Side-chain replacements in a minibinder against a bacterial peroxidase

Target, a bacterial peroxidase or possibly one domain of it: MPADRVMLDYCVKLTTQPAAMREGDVQKLREHGFDDTAISDIVQTAALFNYYDRLADGLGIDPEPGWDREAW

Starting minibinder: MSKKEIFLQVIKRKSVMVDDETIDEAFDLIVEEVGEDFSEEEIEEFKKEFIRLVRKARRKAPDLPPLPLPLIKLHIMTQKEILSQ

In silico complex, binder last:
Amino acid sequence: MPADRVMLDYCVKLTTQPAAMREGDVQKLREHGFDDTAISDIVQTAALFNYYDRLADGLGIDPEPGWDREAW
Amino acid sequence: MSKKEIFLQVIKRKSVMVDDETIDEAFDLIVEEVGEDFSEEEIEEFKKEFIRLVRKARRKAPDLPPLPLPLIKLHIMTQKEILSQ
Repeated sequence: MPADRVMLDYCVKLTTQPAAMREGDVQKLREHGFDDTAISDIVQTAALFNYYDRLADGLGIDPEPGWDREAW
Repeated sequence: MSKKEIFLQVIKRKSVMVDDETIDEAFDLIVEEVGEDFSEEEIEEFKKEFIRLVRKARRKAPDLPPLPLPLIKLHIMTQKEILSQ
């Protein structure tokens, strides 16, 4: 499995299932060549994405309601 | 989730990550990743909505720094994966 795919899968799991994260998830990153500095950067990047996502949701940044019915 | 719903959720989430300097390039990245089944006219309408959302985000959170385009691209890929499940 390419290293970029393993990193993407890690970010997806951390985003959707934070309570299910295990040390084995980190070990899989190490097995694909990510050292501790790279792993820290990956985790911080995923956390940054979630920070921005929560801001968008919390500030009510929503598309216009009519998009599913009338706009198309 | 439909492809239209995916596109709308992606522009919602990216709207808080961009400013006037990056808005066009960020939108092009969104189209590249999740825009494959839409006509040029539909893409133009999505861009109008994206611009509206970016302006709303800049008003509501003026001090929130924009993200660099490489991180925006990575976020699009992550969000596409989550929403396609």

All structures and effects on binding were predicted by computer, and none was measured.

The first mutant put Arg13Tyr into helix 1 of the starting binder, where the arginine formed salt bridges with target Asp53 and Asp57. With this replacement, the binder was predicted to hold the target more tightly. The tyrosine lay against target Asp53, Ala56 and Asp57 and hydrogen-bonded to Asp57, suggesting that covering this patch mattered more than matching its charge. This mutant became the reference, the best design so far and the basis for further replacements.

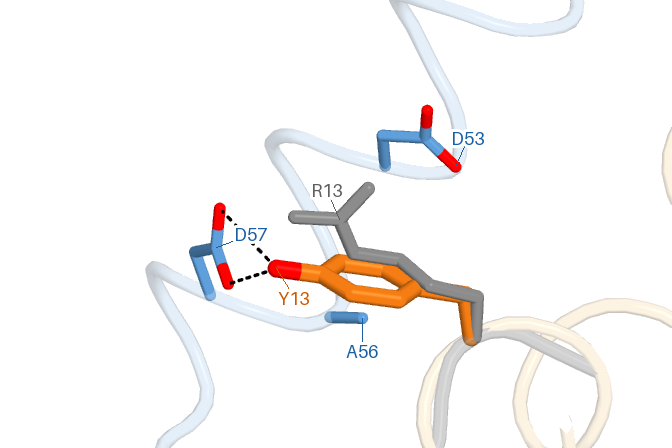
Arg13Tyr beside target Asp53, Ala56 and Asp57, with the old side chain gray, the new one orange and target residues blue. In every panel, a dashed line is a polar contact in that particular model; the text goes by what most predictions agree on, which may be fewer bonds.

Leu67Val shortened a binder loop residue that touched target Leu48 and Tyr52. When it was introduced, the modelled complex was about as tight as before, and the reference stood. Valine reached only Tyr52, so the Leu48 contact seemed dispensable.

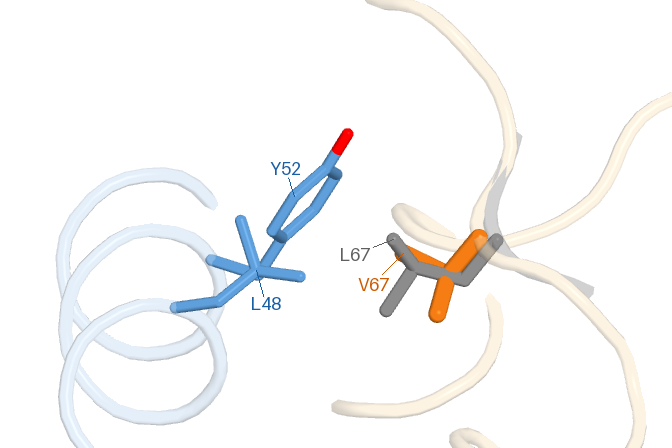
Leu67Val with target Leu48 and Tyr52.

Glu49Leu, in binder helix 3, replaced a glutamate that hydrogen-bonded to the backbone of target Glu64 and leaned on target Trp67. The predicted consequence for binding was negligible, and the mutant was set aside. Leucine met target Pro63 and Trp67, while binder positions 4, 49 and 52 lost hydrogen bonds to the target backbone. Nonpolar contact may have offset those losses.

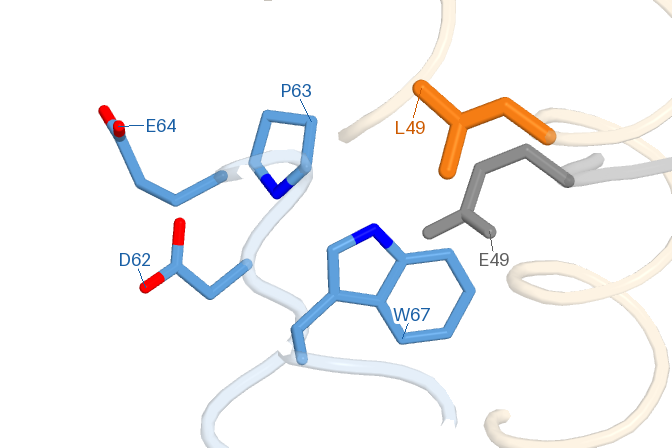
Glu49Leu with target Asp62, Pro63, Glu64 and Trp67.

Met17Phe placed a ring in binder helix 1 where methionine rested against target Tyr52. Under this replacement, predicted affinity went down, and methionine was retained. Phenylalanine touched target Phe49 as well as Tyr52, so the contacts did not explain the loss. A rigid ring may have fitted less comfortably than a flexible chain.

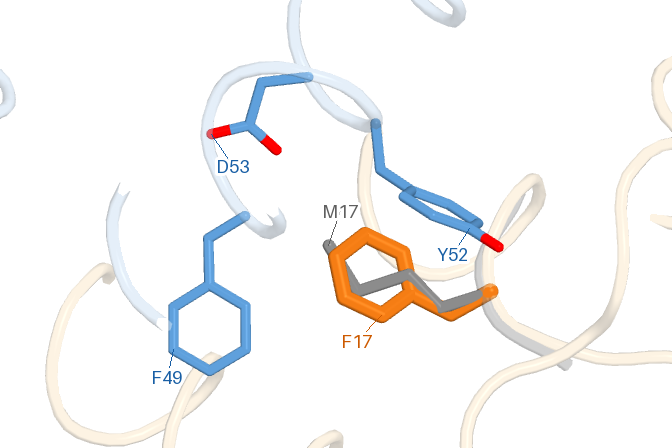
Met17Phe with target Phe49, Tyr52 and Asp53.

Phe46Leu removed a ring in binder helix 3 that contacted target Trp67 and Trp72. With leucine there, the binder was predicted to bind about as tightly, and the reference was unchanged. Only the Trp67 contact survived, implying that reaching Trp72 from here added little.

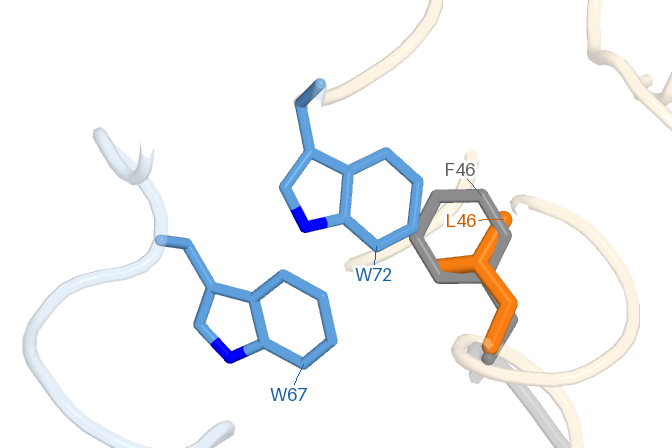
Phe46Leu with target Trp67 and Trp72.

Phe46Tyr added a hydroxyl to the same binder ring, next to target Trp67 and Trp72. When it was introduced, the computed strength of the complex hardly differed, and phenylalanine stayed. Tyrosine touched Trp67 alone, and binder Lys4 no longer rested on that tryptophan. The position seemed to accept various bulky side chains.

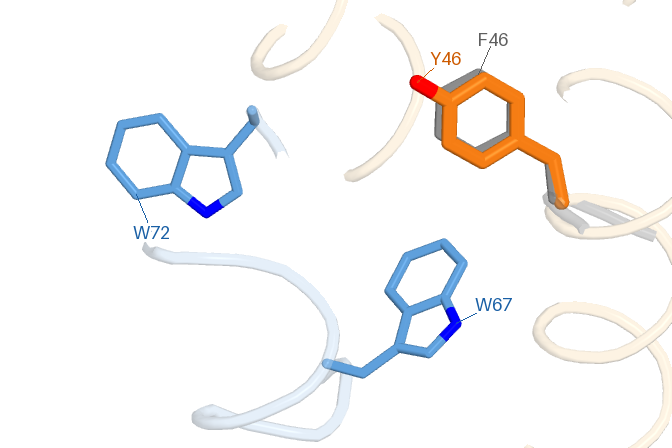
Phe46Tyr with target Trp67 and Trp72.

Glu49Gly deleted the binder side chain that reached target Trp67 and the backbone of target Glu64. This made no clear difference to predicted complex formation and was not kept. Glycine only grazed Trp67, binder Ile11 gained contact with that ring, and binder Lys4 and Arg52 lost hydrogen bonds to the target backbone. As with leucine, the glutamate appeared unnecessary.

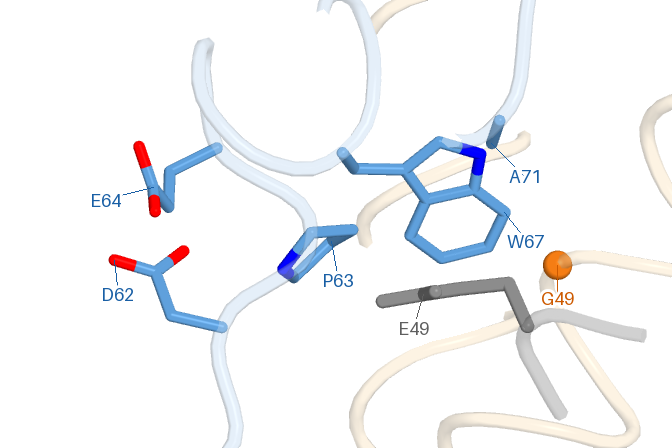
Glu49Gly with target Asp62, Pro63, Glu64, Trp67 and Ala71.

Tyr13Thr put a small, branched residue in place of the binder tyrosine that covered target Asp53, Ala56 and Asp57. Under this replacement, predicted affinity fell sharply, and tyrosine was retained. Threonine scarcely reached Asp53 and Ala56 and made no hydrogen bond to Asp57. It was probably too short to fill the site, and new contacts from binder Lys12 to target Ala56 and Asp57 evidently did not compensate.

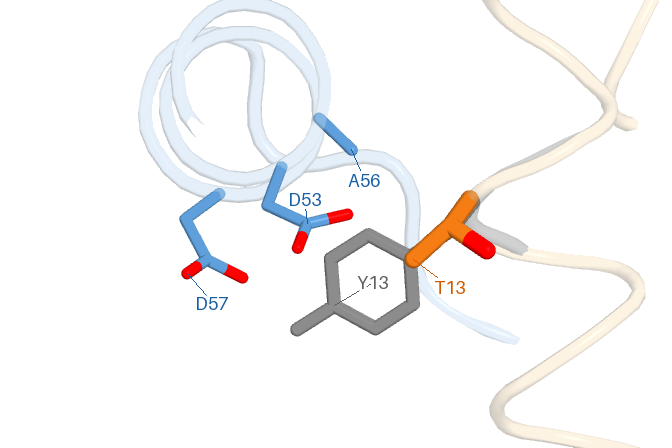
Tyr13Thr with target Asp53, Ala56 and Asp57.

Glu5Ser removed a negative charge in binder helix 1 that sat near the similarly charged target Asp68. With serine, the binder was expected to hold the target about as well, so the reference stood. Serine made no lasting target contact. Any repulsion it relieved was probably weak, as is common between charges exposed to water.

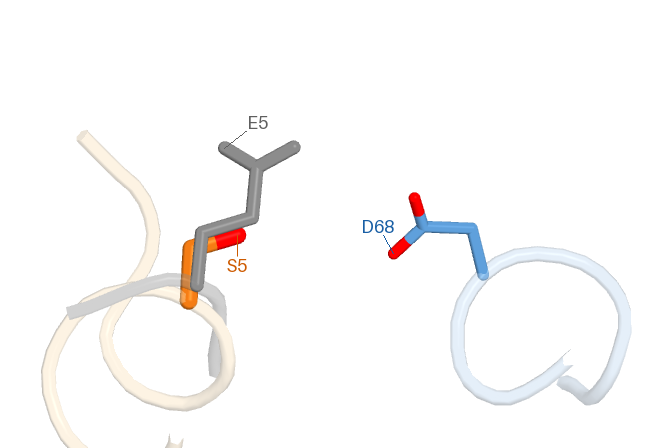
Glu5Ser with target Asp68.

Lys4Val replaced a binder lysine that lay along target Trp67 and Trp72 and hydrogen-bonded to the Trp67 backbone. When it was introduced, the modelled complex was neither clearly tighter nor weaker, and lysine stayed. Valine had no consistent contact with the target, suggesting that this end of helix 1 contributed little.

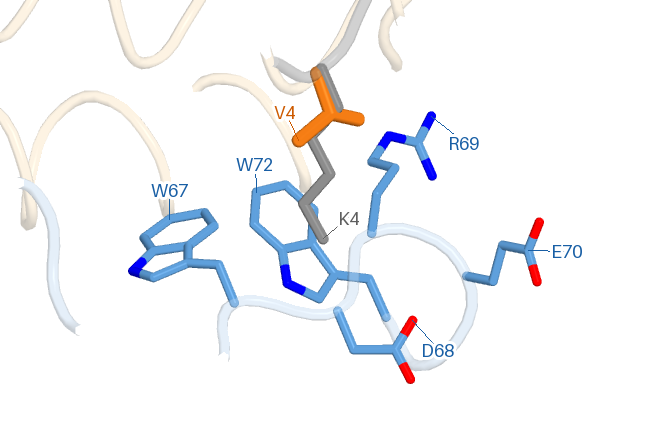
Lys4Val with target Trp67, Asp68, Arg69, Glu70 and Trp72.

The next mutant combined Glu45Arg in binder helix 3 with Thr78Leu in helix 4. The glutamate had touched target Trp67 and Trp72, and the threonine target Cys11 and Val12. The predicted consequence for complex formation was a gain, and both replacements entered the reference. Arginine contacted target Trp67 and Ala71 and hydrogen-bonded to the Ala71 backbone. Leucine kept the threonine's partners and added target Leu8 and Phe49, while binder Lys14 gained a salt bridge to target Asp53. Better filling of a hydrophobic patch was a plausible cause, but neither replacement was tried alone, so the credit could not be assigned.

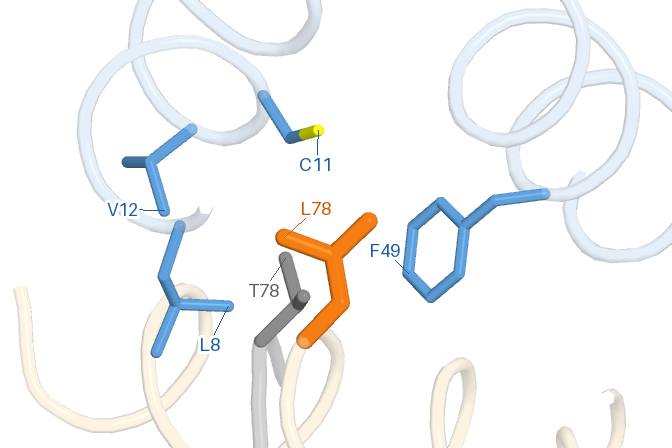
Thr78Leu with target Leu8, Cys11, Val12 and Phe49.

Glu42Lys and Arg52Phe were made together in binder helix 3. The glutamate had touched target Trp72, while the arginine lay against target Glu64 and hydrogen-bonded to the backbone of target Asp62. Under this pair, computed affinity dropped steeply, and both were discarded. The mutant could not be placed reliably on the target, leaving its contacts unknown. Phenylalanine may have suited the acidic target loop poorly, but the charge reversal at position 42 could also have been responsible.

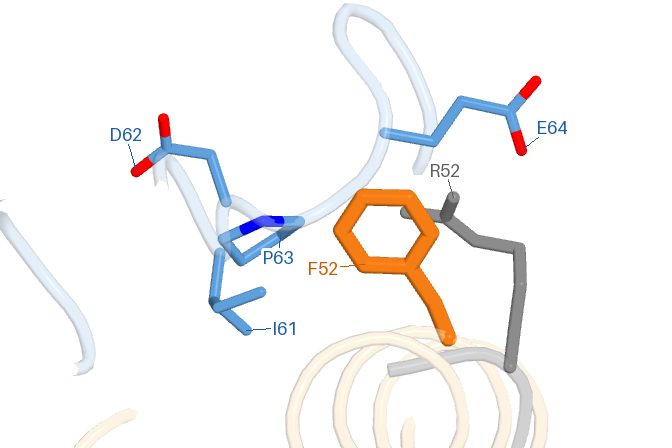
Arg52Phe, with the mutant laid onto the reference's pose, near target Ile61, Asp62, Pro63 and Glu64.

Tyr13Arg restored the original binder residue where tyrosine spanned target Asp53, Ala56 and Asp57. With this reversal, the binder was predicted to bind far less tightly, and tyrosine stayed. No trustworthy arrangement of the complex emerged. The result supported a preference for tyrosine, although its size was unexplained, since the starting binder had formed a modelled interface with arginine here.

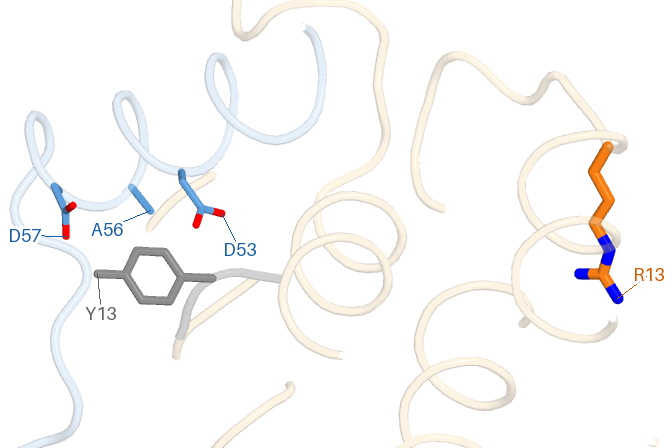
Tyr13Arg, with the mutant laid onto the reference's pose, near target Asp53, Ala56 and Asp57.

His75Lys and Gln79Phe were paired in binder helix 4. Both old residues touched target Phe49, with the histidine hydrogen-bonding to its backbone and the glutamine to target Asp53. When the pair was introduced, the predicted complex was about as tight, and neither was carried forward. Lysine stayed against Phe49 and formed a salt bridge with Asp53, while binder Lys14 lost its own and the new phenylalanine found no stable partner. The lysine may have made up for the missing glutamine.

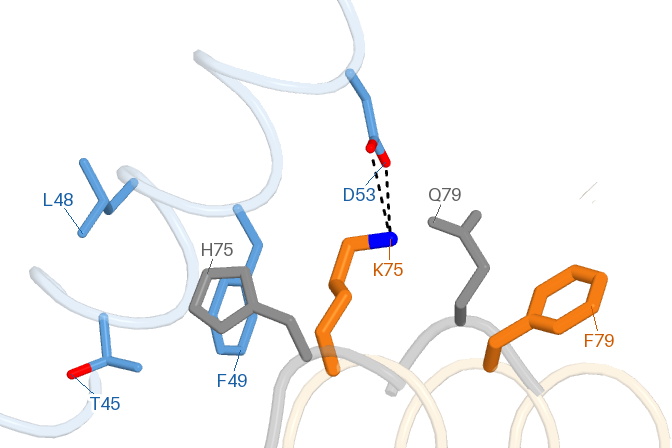
His75Lys and Gln79Phe with target Thr45, Leu48, Phe49 and Asp53.

Gln79Thr changed only the binder glutamine that linked target Phe49 and Asp53. Its computed effect on complex formation was a loss, and glutamine was retained. Threonine made no persistent target contact, and the salt bridge from binder Lys14 to Asp53 disappeared, although binder His75 gained a hydrogen bond to that aspartate. This bond was perhaps a poorer substitute than the Lys75 salt bridge of the previous mutant.

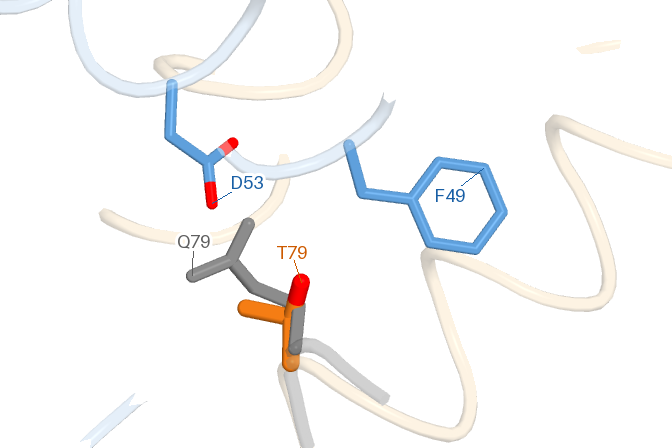
Gln79Thr with target Phe49 and Asp53.

Glu81His replaced a glutamate in binder helix 4 that formed a salt bridge with target Arg5, touched target Leu8 and sat near the negative charge of target Asp9. Under this replacement, predicted affinity declined, and the reference stood. Histidine contacted target Arg5, Leu8 and Val12 and hydrogen-bonded to Asp9. The lost salt bridge was probably worth more than these contacts and the relief from repulsion.

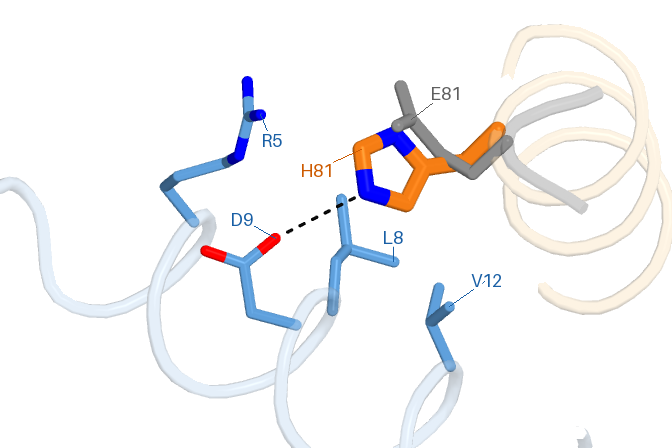
Glu81His with target Arg5, Leu8, Asp9 and Val12.

Phe38Leu altered a binder loop residue that had touched target Trp72 at the start but had no regular target contact in the reference. With leucine, the binder was predicted to bind much as before, and the replacement was not kept. Leucine also failed to engage the target, consistent with a peripheral position.

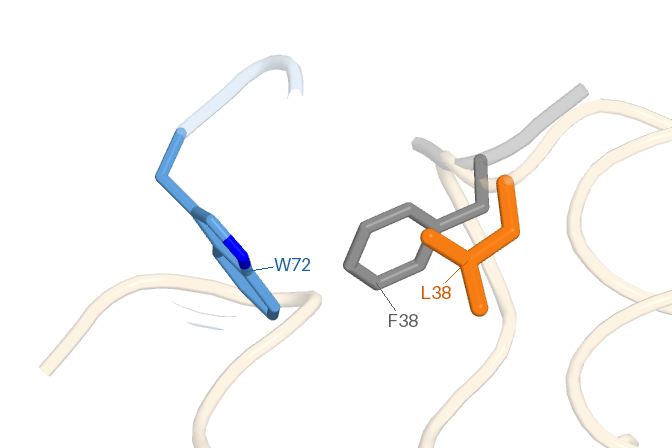
Phe38Leu with target Trp72.

Leu74Phe enlarged a residue in binder helix 4 that touched only target Thr45 in the reference. When it was introduced, the modelled complex was tighter, and the mutant became the reference. The ring kept Thr45 and also reached target Met7, Leu8 and Cys11. It probably filled nonpolar space that leucine had left open, adjoining the patch covered by binder Leu78.

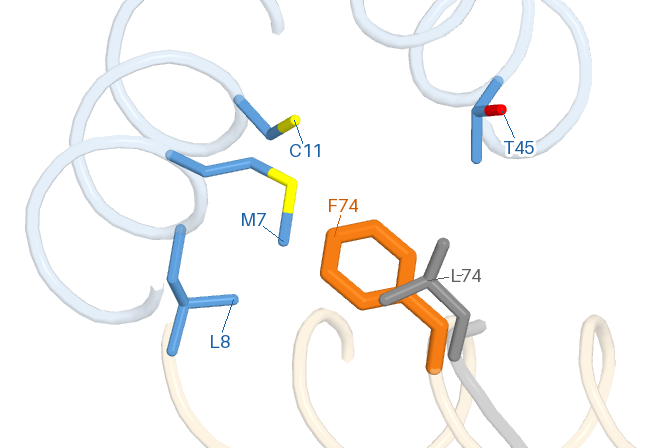
Leu74Phe with target Met7, Leu8, Cys11 and Thr45.

The best design overall carried Arg13Tyr, Glu45Arg, Leu74Phe and Thr78Leu. It was predicted to bind far better than the starting binder, and its interface was modelled with confidence.

Final minibinder: MSKKEIFLQVIKYKSVMVDDETIDEAFDLIVEEVGEDFSEEEIERFKKEFIRLVRKARRKAPDLPPLPLPLIKFHIMLQKEILSQ

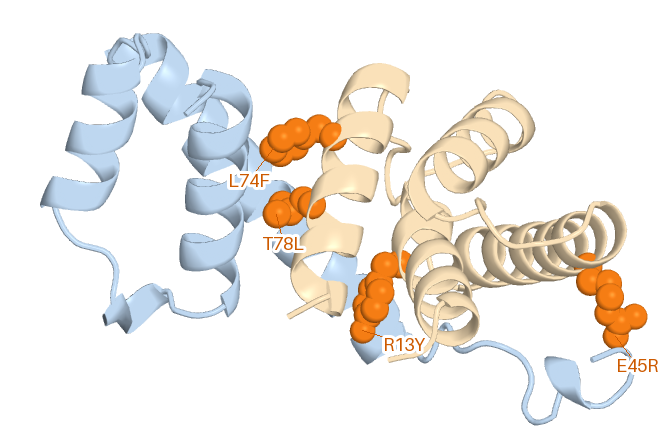
The whole final complex, with the target pale blue, the binder pale orange and the side chains that differ from the start as orange spheres.

Against this target, the predictions favored large side chains at particular sites. Binder position 13 did best with tyrosine, lying across target Asp53, Ala56 and Asp57 and hydrogen-bonding to Asp57. On helix 4, they favored phenylalanine at 74 against the nonpolar surface around target Met7, Leu8 and Cys11. Leucine at 78 extended that coverage, though its gain came jointly with Arg45, which had no regular target contact in the final complex. They also favored a flexible methionine at 17 against target Tyr52, a glutamate at 81 opposite target Arg5, and a long polar partner for target Asp53, either glutamine at 79 or perhaps lysine at 75.

The replacements tried at binder positions 4, 5, 38, 46, 49 and 67, mostly near target Trp67 and Trp72, offered little predicted benefit or harm. The predictions argued against threonine or arginine at 13, phenylalanine at 17, threonine at 79, histidine at 81, and the combination of lysine at 42 with phenylalanine at 52. Added contact alone was not enough, and bulk was favored where it appeared to fit the target surface.